Notes on designing a minibinder against a DUF1801 domain protein

The target is a DUF1801 domain-containing protein from an Ignavibacteria bacterium.

Target sequence: METKTTTIDQYLKTVDADKRRVLEDIRSSIRALVPDAVECINYGVPTFKLNGKNLIHFAAAKNHCSLFPGPGAIAAFSEELTAFATSKGTIRFTVESPLPKSLVRKIVKHLVEKTSSRA

Starting binder sequence, 72 residues: QNYDSIEEAREDLLDVLEIMFDVMMDDIFDDLYDLYDMSNDELYYKLAYFIKNNKVSDSLKKAFAAFKRLRQ

Predicted starting complex, target first:
């Protein structure tokens, strides 16, 4: 039975320490790059919102971790993602083969530009 | 959740499906690729059938309900 969590801090306390460290690195990168983004738990997983809309989610699973940047970002970075298992909207990684920090930053910047584009 | 458009609700619905299959079912759902290309009507009927016949997360039920409401 899962512990109910309402903050990313609470969520990460339920996660194995090795996965927690990797996910905390991602969390810190997003906070640094997008200081206006708001942390929450949405759909049961860590989420950053920007301007009231979901920007990105991430999570720990039993045997992996995942980033959920949406299909546009995954398509845009498909060549950089060849070493990782992906679906159309999910990037899987592990503690042993984490996403490079530079790639996480590129993905997040891409998402911010899409969210903030002038119409 | 309040959405500005059916397209926004659809994007969140697909995110919820990705999360549910990845985290709850420990599965990358290859059939999700087809869902992204479906019309809103095709997606509605496929997910209505799936939700009726499977135990799914509360988040998926909520996102689907929002999508359904905006589709009308």
């Amino acid at each position: 039975m899962e512990t109910k969590t309402t903050t990313i801090d609470q969520y990460l306390k339920t996660v194995d320490a090795d996965k927690r460290r990797v996910l905390e690195d991602i969390r810190s990168s997003i906070r640094a790059l997008v200081p206006d983004a708001v942390e929450c738990i949405n759909y049961g997983v860590p989420t950053f919102k920007l301007n009231g809309k979901n920007l990105i989610h991430f999570a720990a699973a039993k045997n992996h971790c995942s980033l959920f940047p949406g299909p546009g970002a995954i398509a845009a970075f498909s060549e950089e993602l060849t070493a990782f298992a992906t679906s159309k909207g999910t990037i899987r990684f592990t503690v042993e083969s984490p996403l490079p920090k530079s790639l996480v930053r590129k993905i997040v910047k891409h998402l911010v530009e899409k969210t903030s584009s002038r119409a | 959740q309040n959405y500005d458009s059916i397209e926004e609700a659809r994007e969140d619905l697909l995110d919820v499906l990705e999360i549910m299959f990845d985290v709850m079912m420990d599965d990358i759902f290859d059939d999700l690729y087809d869902l992204y290309d479906m019309s809103n009507d095709e997606l509605y009927y496929k997910l209505a059938y799936f939700i009726k016949n499977n135990k799914v997360s509360d988040s998926l039920k909520k996102a689907f309900a929002a999508f359904k409401r905006l589709r009308q």

The structures and binding outcomes described here were all computed by models, and none of them is a laboratory measurement.

The first candidate carried D15N + D22F, both on the binder's helix 1. The modelled interaction got far weaker, and the running best stayed the starting design. D22 had hydrogen-bonded to target H64 and S66, packed against H64, F68 and T90, and formed a salt bridge with target R92. D15 had only grazed target H57. With both mutations the model no longer placed the binder confidently, so no new contacts can be read. Phenylalanine has no charge to offer R92, which probably contributed, though D15N was not tested apart from it.

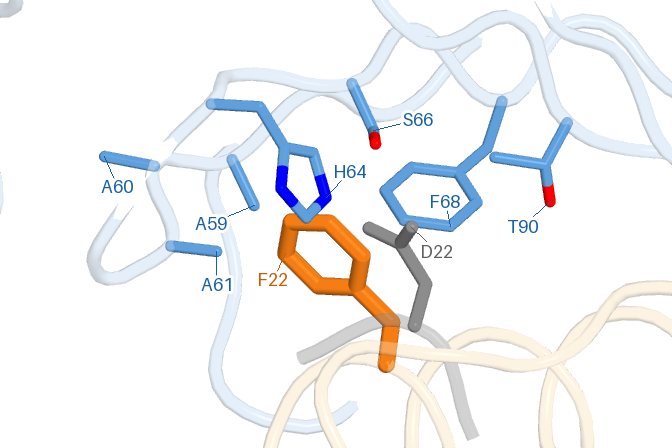
Binder mutation D22F, with the old side chain in gray, the new one in orange, and target residues A59, A60, A61, H64, S66, F68 and T90 in blue. Throughout, dashed lines are the polar contacts of just the one model drawn; only those that persist from model to model count as bonds in the text.

Next came I28E + Y33R, in the loop after helix 1 and on helix 2 of the binder. The modelled interaction got stronger, and this candidate became the running best. I28 had packed on target S87 and R92, while Y33 had packed on S87 and K88 and hydrogen-bonded to the backbone of K88. Afterwards E28 held no steady contact and R33 only brushed K88. The salt bridge from binder D37 to K88 also went. In exchange, binder F29 now packed on S87 and R92, so one reading is that a single well-placed ring made up for the lost contacts. The two mutations cannot be separated.

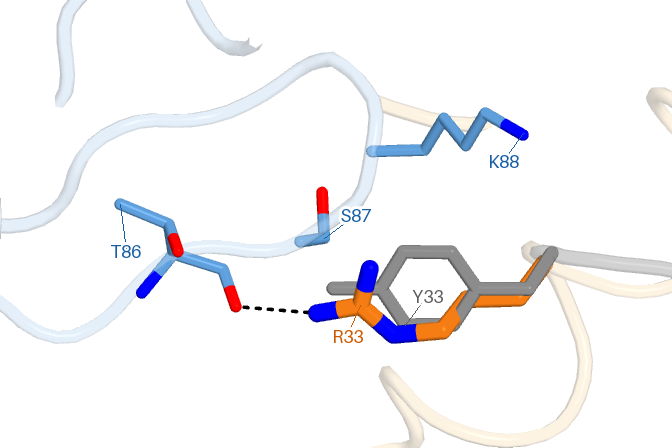
Binder mutation Y33R, shown with target residues T86, S87 and K88.

E8Y + S59D changed helix 1 and helix 4 of the binder. The modelled interaction got weaker, and the running best was kept. E8 had packed on target K53 and formed a salt bridge with it; Y8 kept only the packing. S59 had hydrogen-bonded to target E2 through both its backbone and its side chain while packing on Y43; D59 kept only the Y43 contact. A likely factor is that D59 put a negative charge near E2, which is also negative.

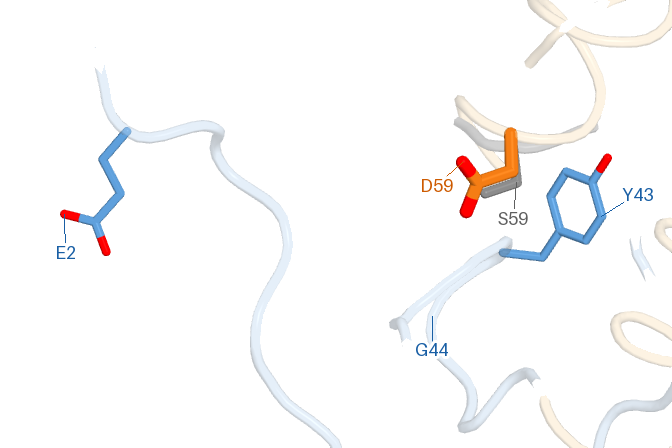
Binder mutation S59D, shown with target residues E2, Y43 and G44.

The candidate Y3F + D15S + F29K altered the binder's first loop, helix 1 and helix 2. Its modelled interaction was weaker, so it was not carried forward. F29 had packed on target T86, S87, T90 and R92, but K29 touched only S87. Y3 and D15 had made slight contacts at most, and their replacements made no steady ones. E8 gained a salt bridge with target R118 and the backbone of D22 a hydrogen bond to R92, while the backbone bond from S59 to E2 was lost. Lysine near the like-charged R92 is a plausible reason for the decline.

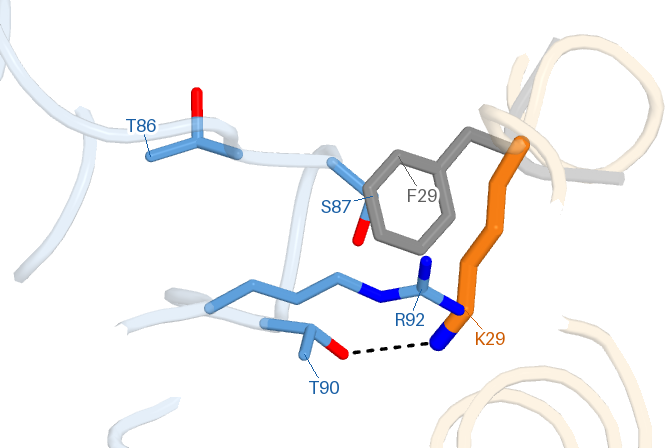
Binder mutation F29K, shown with target residues T86, S87, T90 and R92.

V16I + E18P + F29Y placed two mutations on helix 1 and one on helix 2. The modelled interaction weakened, and the running best did not change. I16 packed on target Y43 just as V16 had. E18 had hydrogen-bonded to S87, T90 and the backbone of G89; P18 only packed on G89. Y29 held no steady contact. D15 gained contacts with Y43 and N54, and D26 a salt bridge with R92, but D4 and E8 both lost their salt bridges with K53, and the S59 backbone bond to E2 disappeared. Proline's side chain cannot form hydrogen bonds, which may explain part of the loss.

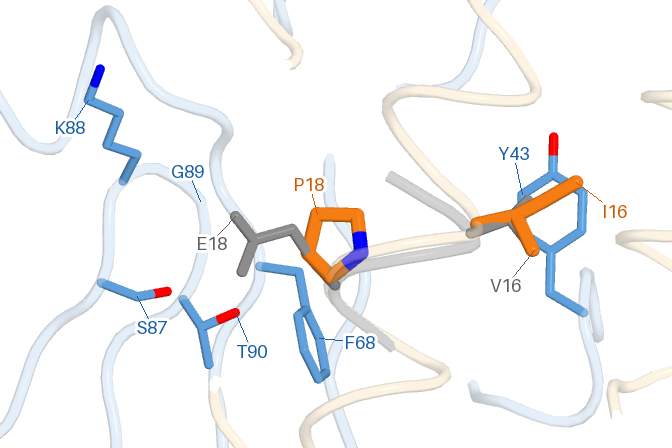
Binder mutations E18P and V16I, shown with target residues Y43, F68, S87, K88, G89 and T90.

D27G + D31Y + S57T touched the loop after helix 1, helix 2, and the loop before helix 4. The modelled interaction got stronger, and the candidate became the running best. D27 had packed on target R92 and formed a salt bridge with it, and G27 gave both up. Position 31 had no steady target contact before or after. T57 packed on target E2, which S57 had only grazed, and binder M24 now packed on M1 and E2. Threonine's extra methyl group may have helped at E2, but the three mutations came together and the contacts do not show which mattered.

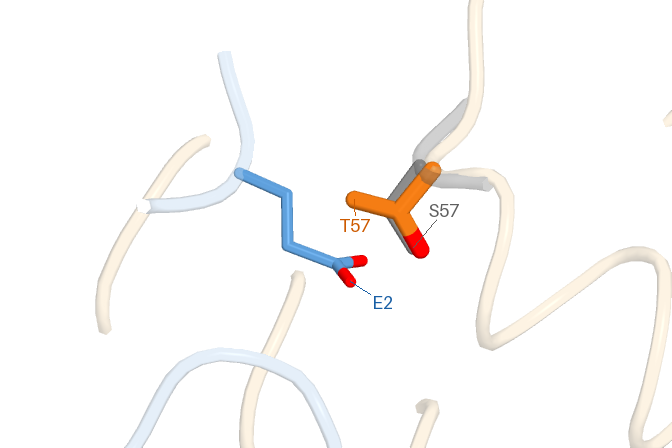
Binder mutation S57T, shown with target residue E2.

L60Q + A65E were both on helix 4. The modelled interaction got weaker, and the running best stayed. L60 had no steady target contact, whereas Q60 packed on target Y43 and hydrogen-bonded to its backbone, as did the side chain of S59. Against those gains, D4 lost its salt bridge with K53, D12 its hydrogen bond to Y43, and M24 its packing on M1. E65, like A65, made no steady contact. Perhaps the greasy L60 had been supporting the binder's own fold, a role that polar glutamine fills poorly.

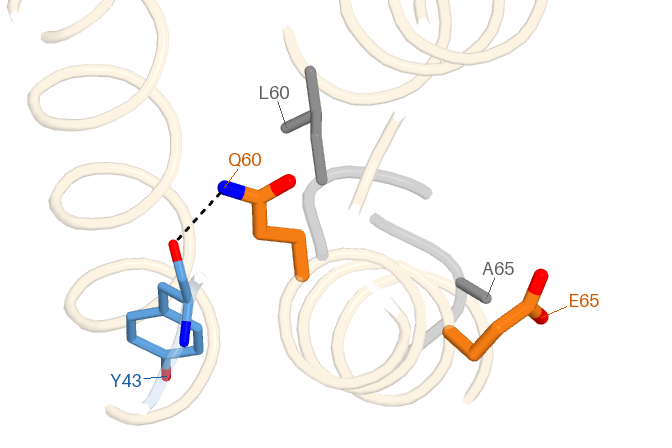
Binder mutations L60Q and A65E, shown with target residue Y43.

V16A + L60Q paired a helix 1 mutation with one on helix 4. The modelled interaction was far weaker, and the running best was retained. A16 still packed on target Y43, as did the new Q60. D26 gained a hydrogen bond to N63, and S59 one to the backbone of Y43. However, D12 lost its bond to Y43, M24 lost M1 and E2, and R33 now sat close to the like-charged K88. Alanine is smaller than valine and probably filled the space beside Y43 less well.

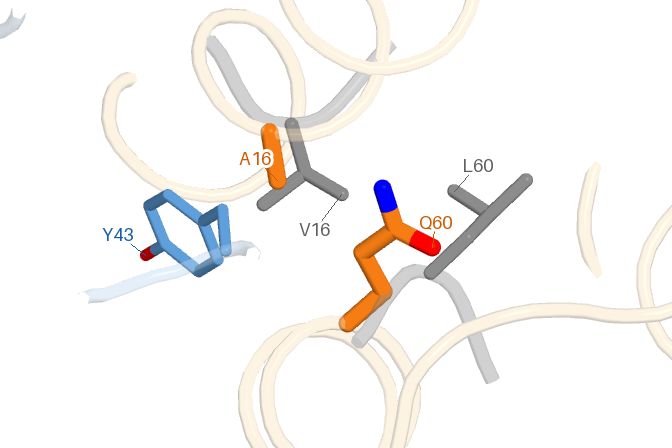
Binder mutations V16A and L60Q, shown with target residue Y43.

N2H + D12E + L60Q spanned the binder's first loop, helix 1 and helix 4. The modelled interaction again became far weaker, with no change to the running best. E12 reached both Y43 and N54 with hydrogen bonds, where D12 had bonded only to Y43, and Q60 packed on Y43 and bonded to its backbone. H2, like N2, had no steady contact. D26 gained bonds to N63 and H64, and S59 one to N42. The D4 salt bridge with K53 and the M24 packing on M1 and E2 were lost. Added contacts clearly did not guarantee a better prediction, and the size of the drop is not explained by them.

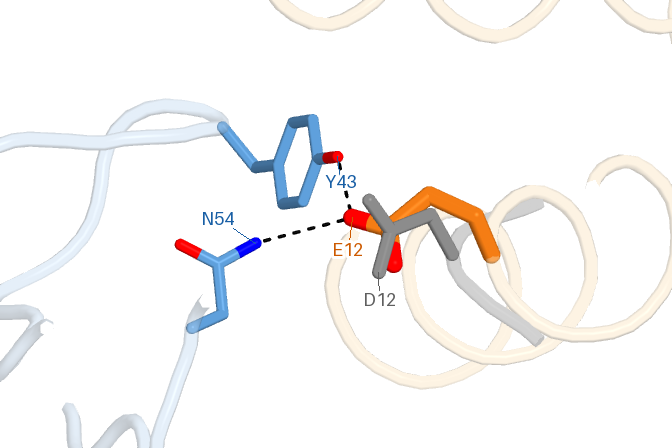
Binder mutation D12E, shown with target residues Y43 and N54.

F29K + L60Q joined helix 2 and helix 4 mutations. The modelled interaction got far weaker, and the candidate was set aside. K29 hydrogen-bonded to the backbone of target T86 and packed on S87, but lost F29's packing on T86, T90 and R92. Q60, S59 and A63 all gained contacts with Y43, while D4 lost K53 and M24 lost M1 and E2. Here too, a positive charge facing R92 is a reasonable suspect, though L60Q was present as well.

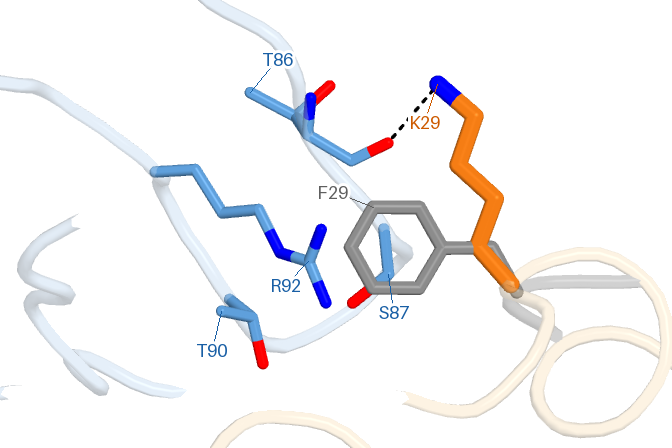
Binder mutation F29K in the candidate with L60Q, shown with target residues T86, S87, T90 and R92.

With E8K + D58S, on helices 1 and 4, the modelled interaction got weaker and the running best held. E8 had packed on and formed a salt bridge with target K53; K8 had no steady contact. D58 had only grazed E2, and S58 did not hold it either. D4 lost its salt bridge with K53, D12 its bond to Y43, and M24 its packing on E2. Lysine opposite K53 sets two positive charges against each other, which probably counted against this candidate.

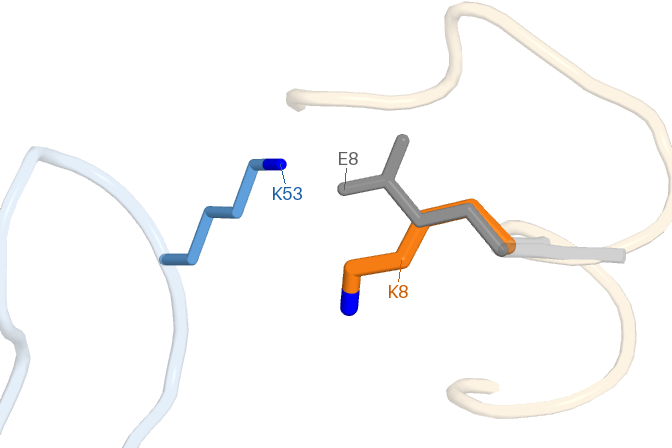
Binder mutation E8K, shown with target residue K53.

D12E + K55P + L60Q changed helix 1, the loop before helix 4, and helix 4 itself. The modelled interaction got far weaker, leaving the running best in place. E12 again hydrogen-bonded to Y43 and N54, and Q60 and S59 both bonded to the backbone of Y43. K55 and P55 alike had no steady target contact. D4 and E8 both lost their salt bridges with K53, and M24 lost M1. Losing two charge pairs at K53 may have contributed, but no single mutation can be blamed.

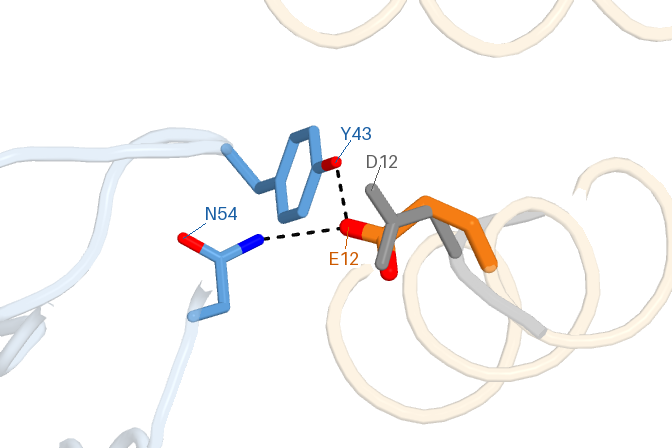
Binder mutation D12E in the candidate with K55P and L60Q, shown with target residues Y43 and N54.

L32I + K62R, on helices 2 and 4, left the modelled interaction about as strong as before, and the running best was kept. Neither L32 nor I32 had a steady target contact. K62 had none either, but R62 formed a salt bridge with target E2. Opposite charges suit each other there, yet the pair brought no clear predicted gain, perhaps because it lies at the edge of the interface.

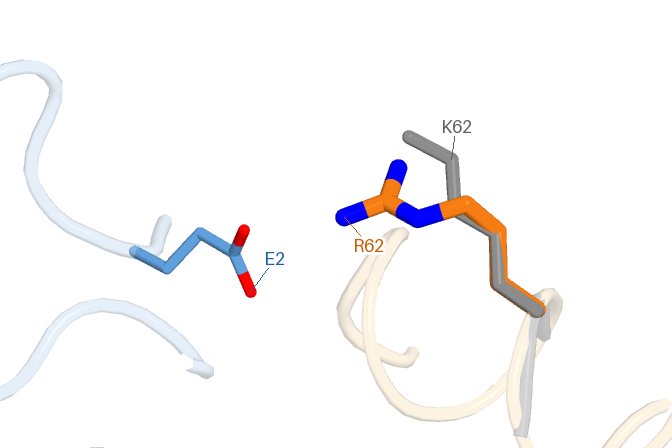
Binder mutation K62R, shown with target residue E2.

F29K + T57S affected helix 2 and the loop before helix 4. The modelled interaction got weaker, and the running best remained. K29 held none of F29's contacts with T86, S87, T90 and R92, and S57 lost the packing of T57 on E2. Repulsion between K29 and R92 could account for the first loss, and serine's missing methyl group for the second; their shares are unknown.

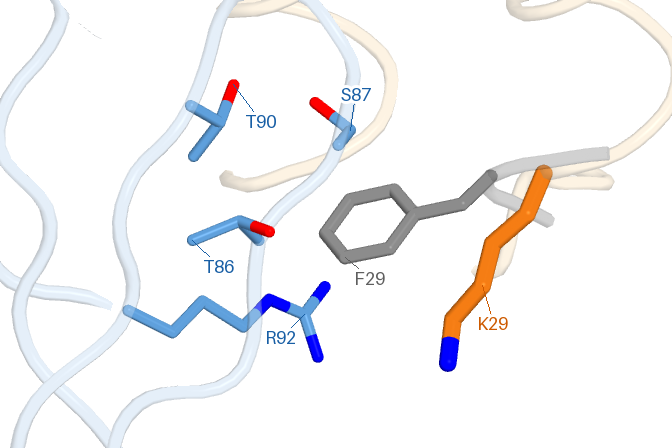
Binder mutation F29K in the candidate with T57S, shown with target residues T86, S87, T90 and R92.

E18D + F29L fell on helices 1 and 2. The modelled interaction got weaker, and the running best stayed as it was. L29 kept all of F29's contacts and added A85. D18, by contrast, packed on F68 and G89 but lost the hydrogen bonds that E18 had made to S87, T90 and the backbone of G89. V23 gained packing on F68, and D37 a salt bridge with K88. Aspartate has the same charge as glutamate but is shorter, so it may simply not have reached.

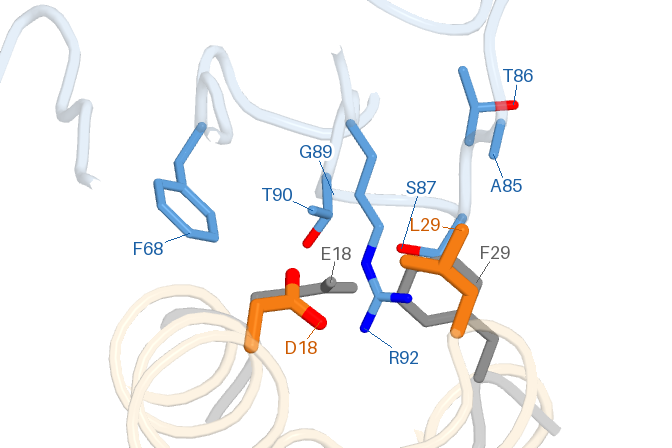
Binder mutations F29L and E18D, shown with target residues F68, A85, T86, S87, G89, T90 and R92.

E8Q + D22L + M24Y placed three mutations on helix 1. The modelled interaction became far weaker, and the running best was unchanged. L22 kept only the packing on T90, losing the hydrogen bonds to H64 and S66 and the salt bridge with R92. Q8 merely grazed K53. Y24 did better on contacts, packing on M1, E2 and G44 and bonding to the backbone of T3 and G44. V23 and D37 gained contacts too. The likeliest weak point is uncharged leucine facing R92, though the mutations were not separated.

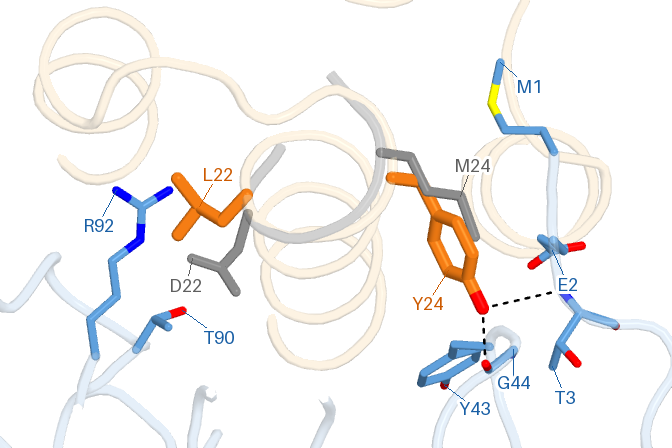
Binder mutations D22L and M24Y, shown with target residues M1, E2, T3, Y43, G44, T90 and R92.

I19V + F29L, on helices 1 and 2, gave a modelled interaction about equal to the running best, which was kept. V19 still packed on Y43, V45 and F68 but lost H57. L29 held T86, S87, T90 and R92 and added A85, and R33 packed on S87. D12 lost its hydrogen bond to Y43. Both replacements are nonpolar, like the residues they replaced, which fits the small effect.

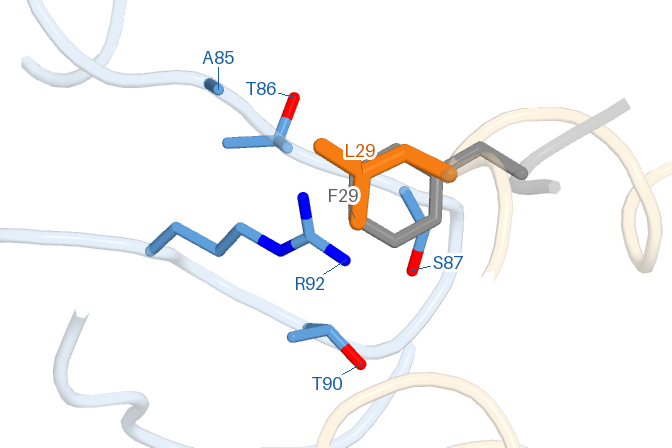
Binder mutation F29L in the candidate with I19V, shown with target residues A85, T86, S87, T90 and R92.

E8M + F29W + Y36L changed helix 1 once and helix 2 twice. The modelled interaction got far weaker, and the running best stood. W29 kept every contact of F29 and added A85. M8 had no steady contact, and D4 also lost its salt bridge with K53. L36 packed on K88 but no longer on P71, and M24 lost E2. Leucine lacks tyrosine's broad aromatic ring, which may explain the loss at P71, but the contacts do not account for so large a drop.

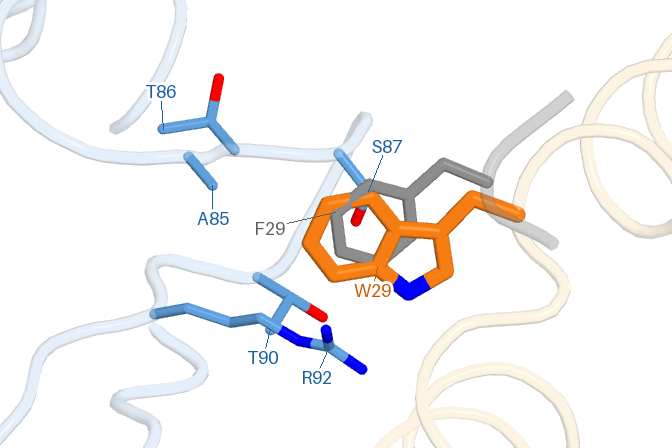
Binder mutation F29W, shown with target residues A85, T86, S87, T90 and R92.

E8A + F29Y, on helices 1 and 2, left the modelled interaction about the same, and the running best was not replaced. A8 had no steady contact, so both the packing and the salt bridge with K53 were gone. Y29 packed on T86, S87 and T90 but not R92, while the backbone of D26 gained a hydrogen bond to R92. M24 lost E2. Tyrosine keeps an aromatic ring, which may be why most of the contacts at position 29 survived.

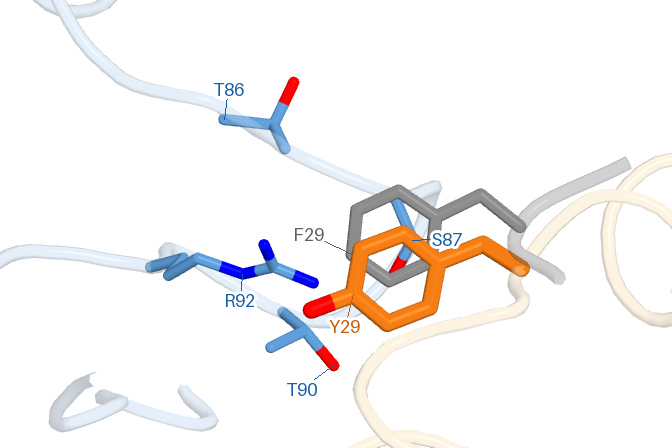
Binder mutation F29Y, shown with target residues T86, S87, T90 and R92.

The overall best is therefore the starting design with I28E + Y33R + D27G + D31Y + S57T. Its modelled interaction is far stronger than that of the start, and its predicted interface is confident.

Final binder sequence: QNYDSIEEAREDLLDVLEIMFDVMMDGEFDYLRDLYDMSNDELYYKLAYFIKNNKVTDSLKKAFAAFKRLRQ

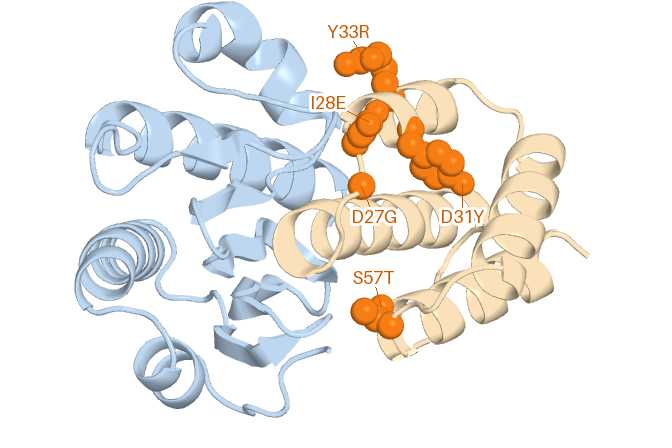
The whole final complex, with the target in pale blue, the binder in pale orange, and the side chains that differ from the start as orange spheres.

What the predictions favor is a binder whose helix 1 lines the target's Y43, H64, S66, F68 and G89 to R92. Position 22 should stay a short acid: D22 meets H64, S66 and R92 together, and both nonpolar replacements came with far weaker predictions, though never alone. E18 suits S87, G89 and T90, where a long side chain that can hydrogen-bond seems useful; proline and the shorter aspartate each appeared in weaker candidates.

Positions 16 and 19 want nonpolar side chains against Y43 and its neighbors. Valine was tolerated at 19, while alanine at 16 came with a large loss alongside L60Q. Position 29 wants an uncharged side chain with some bulk beside T86, S87, T90 and R92. Leucine and tyrosine each appeared in a candidate that held level, though also in weaker ones, whereas lysine was in a weaker candidate all three times.

Around K53, the acids D4 and E8 make sensible charge pairs, but E8 is not strictly required, since E8A with F29Y held level. Lysine there is best avoided. Near E2, threonine at 57 and serine at 59 fit the best design, and an added acid at 59 looks unwise. L60 is best left alone: L60Q gained contacts with Y43 in every candidate that carried it, yet all were predicted weaker, always with other mutations present. More contacts, then, do not by themselves mean a stronger predicted interaction.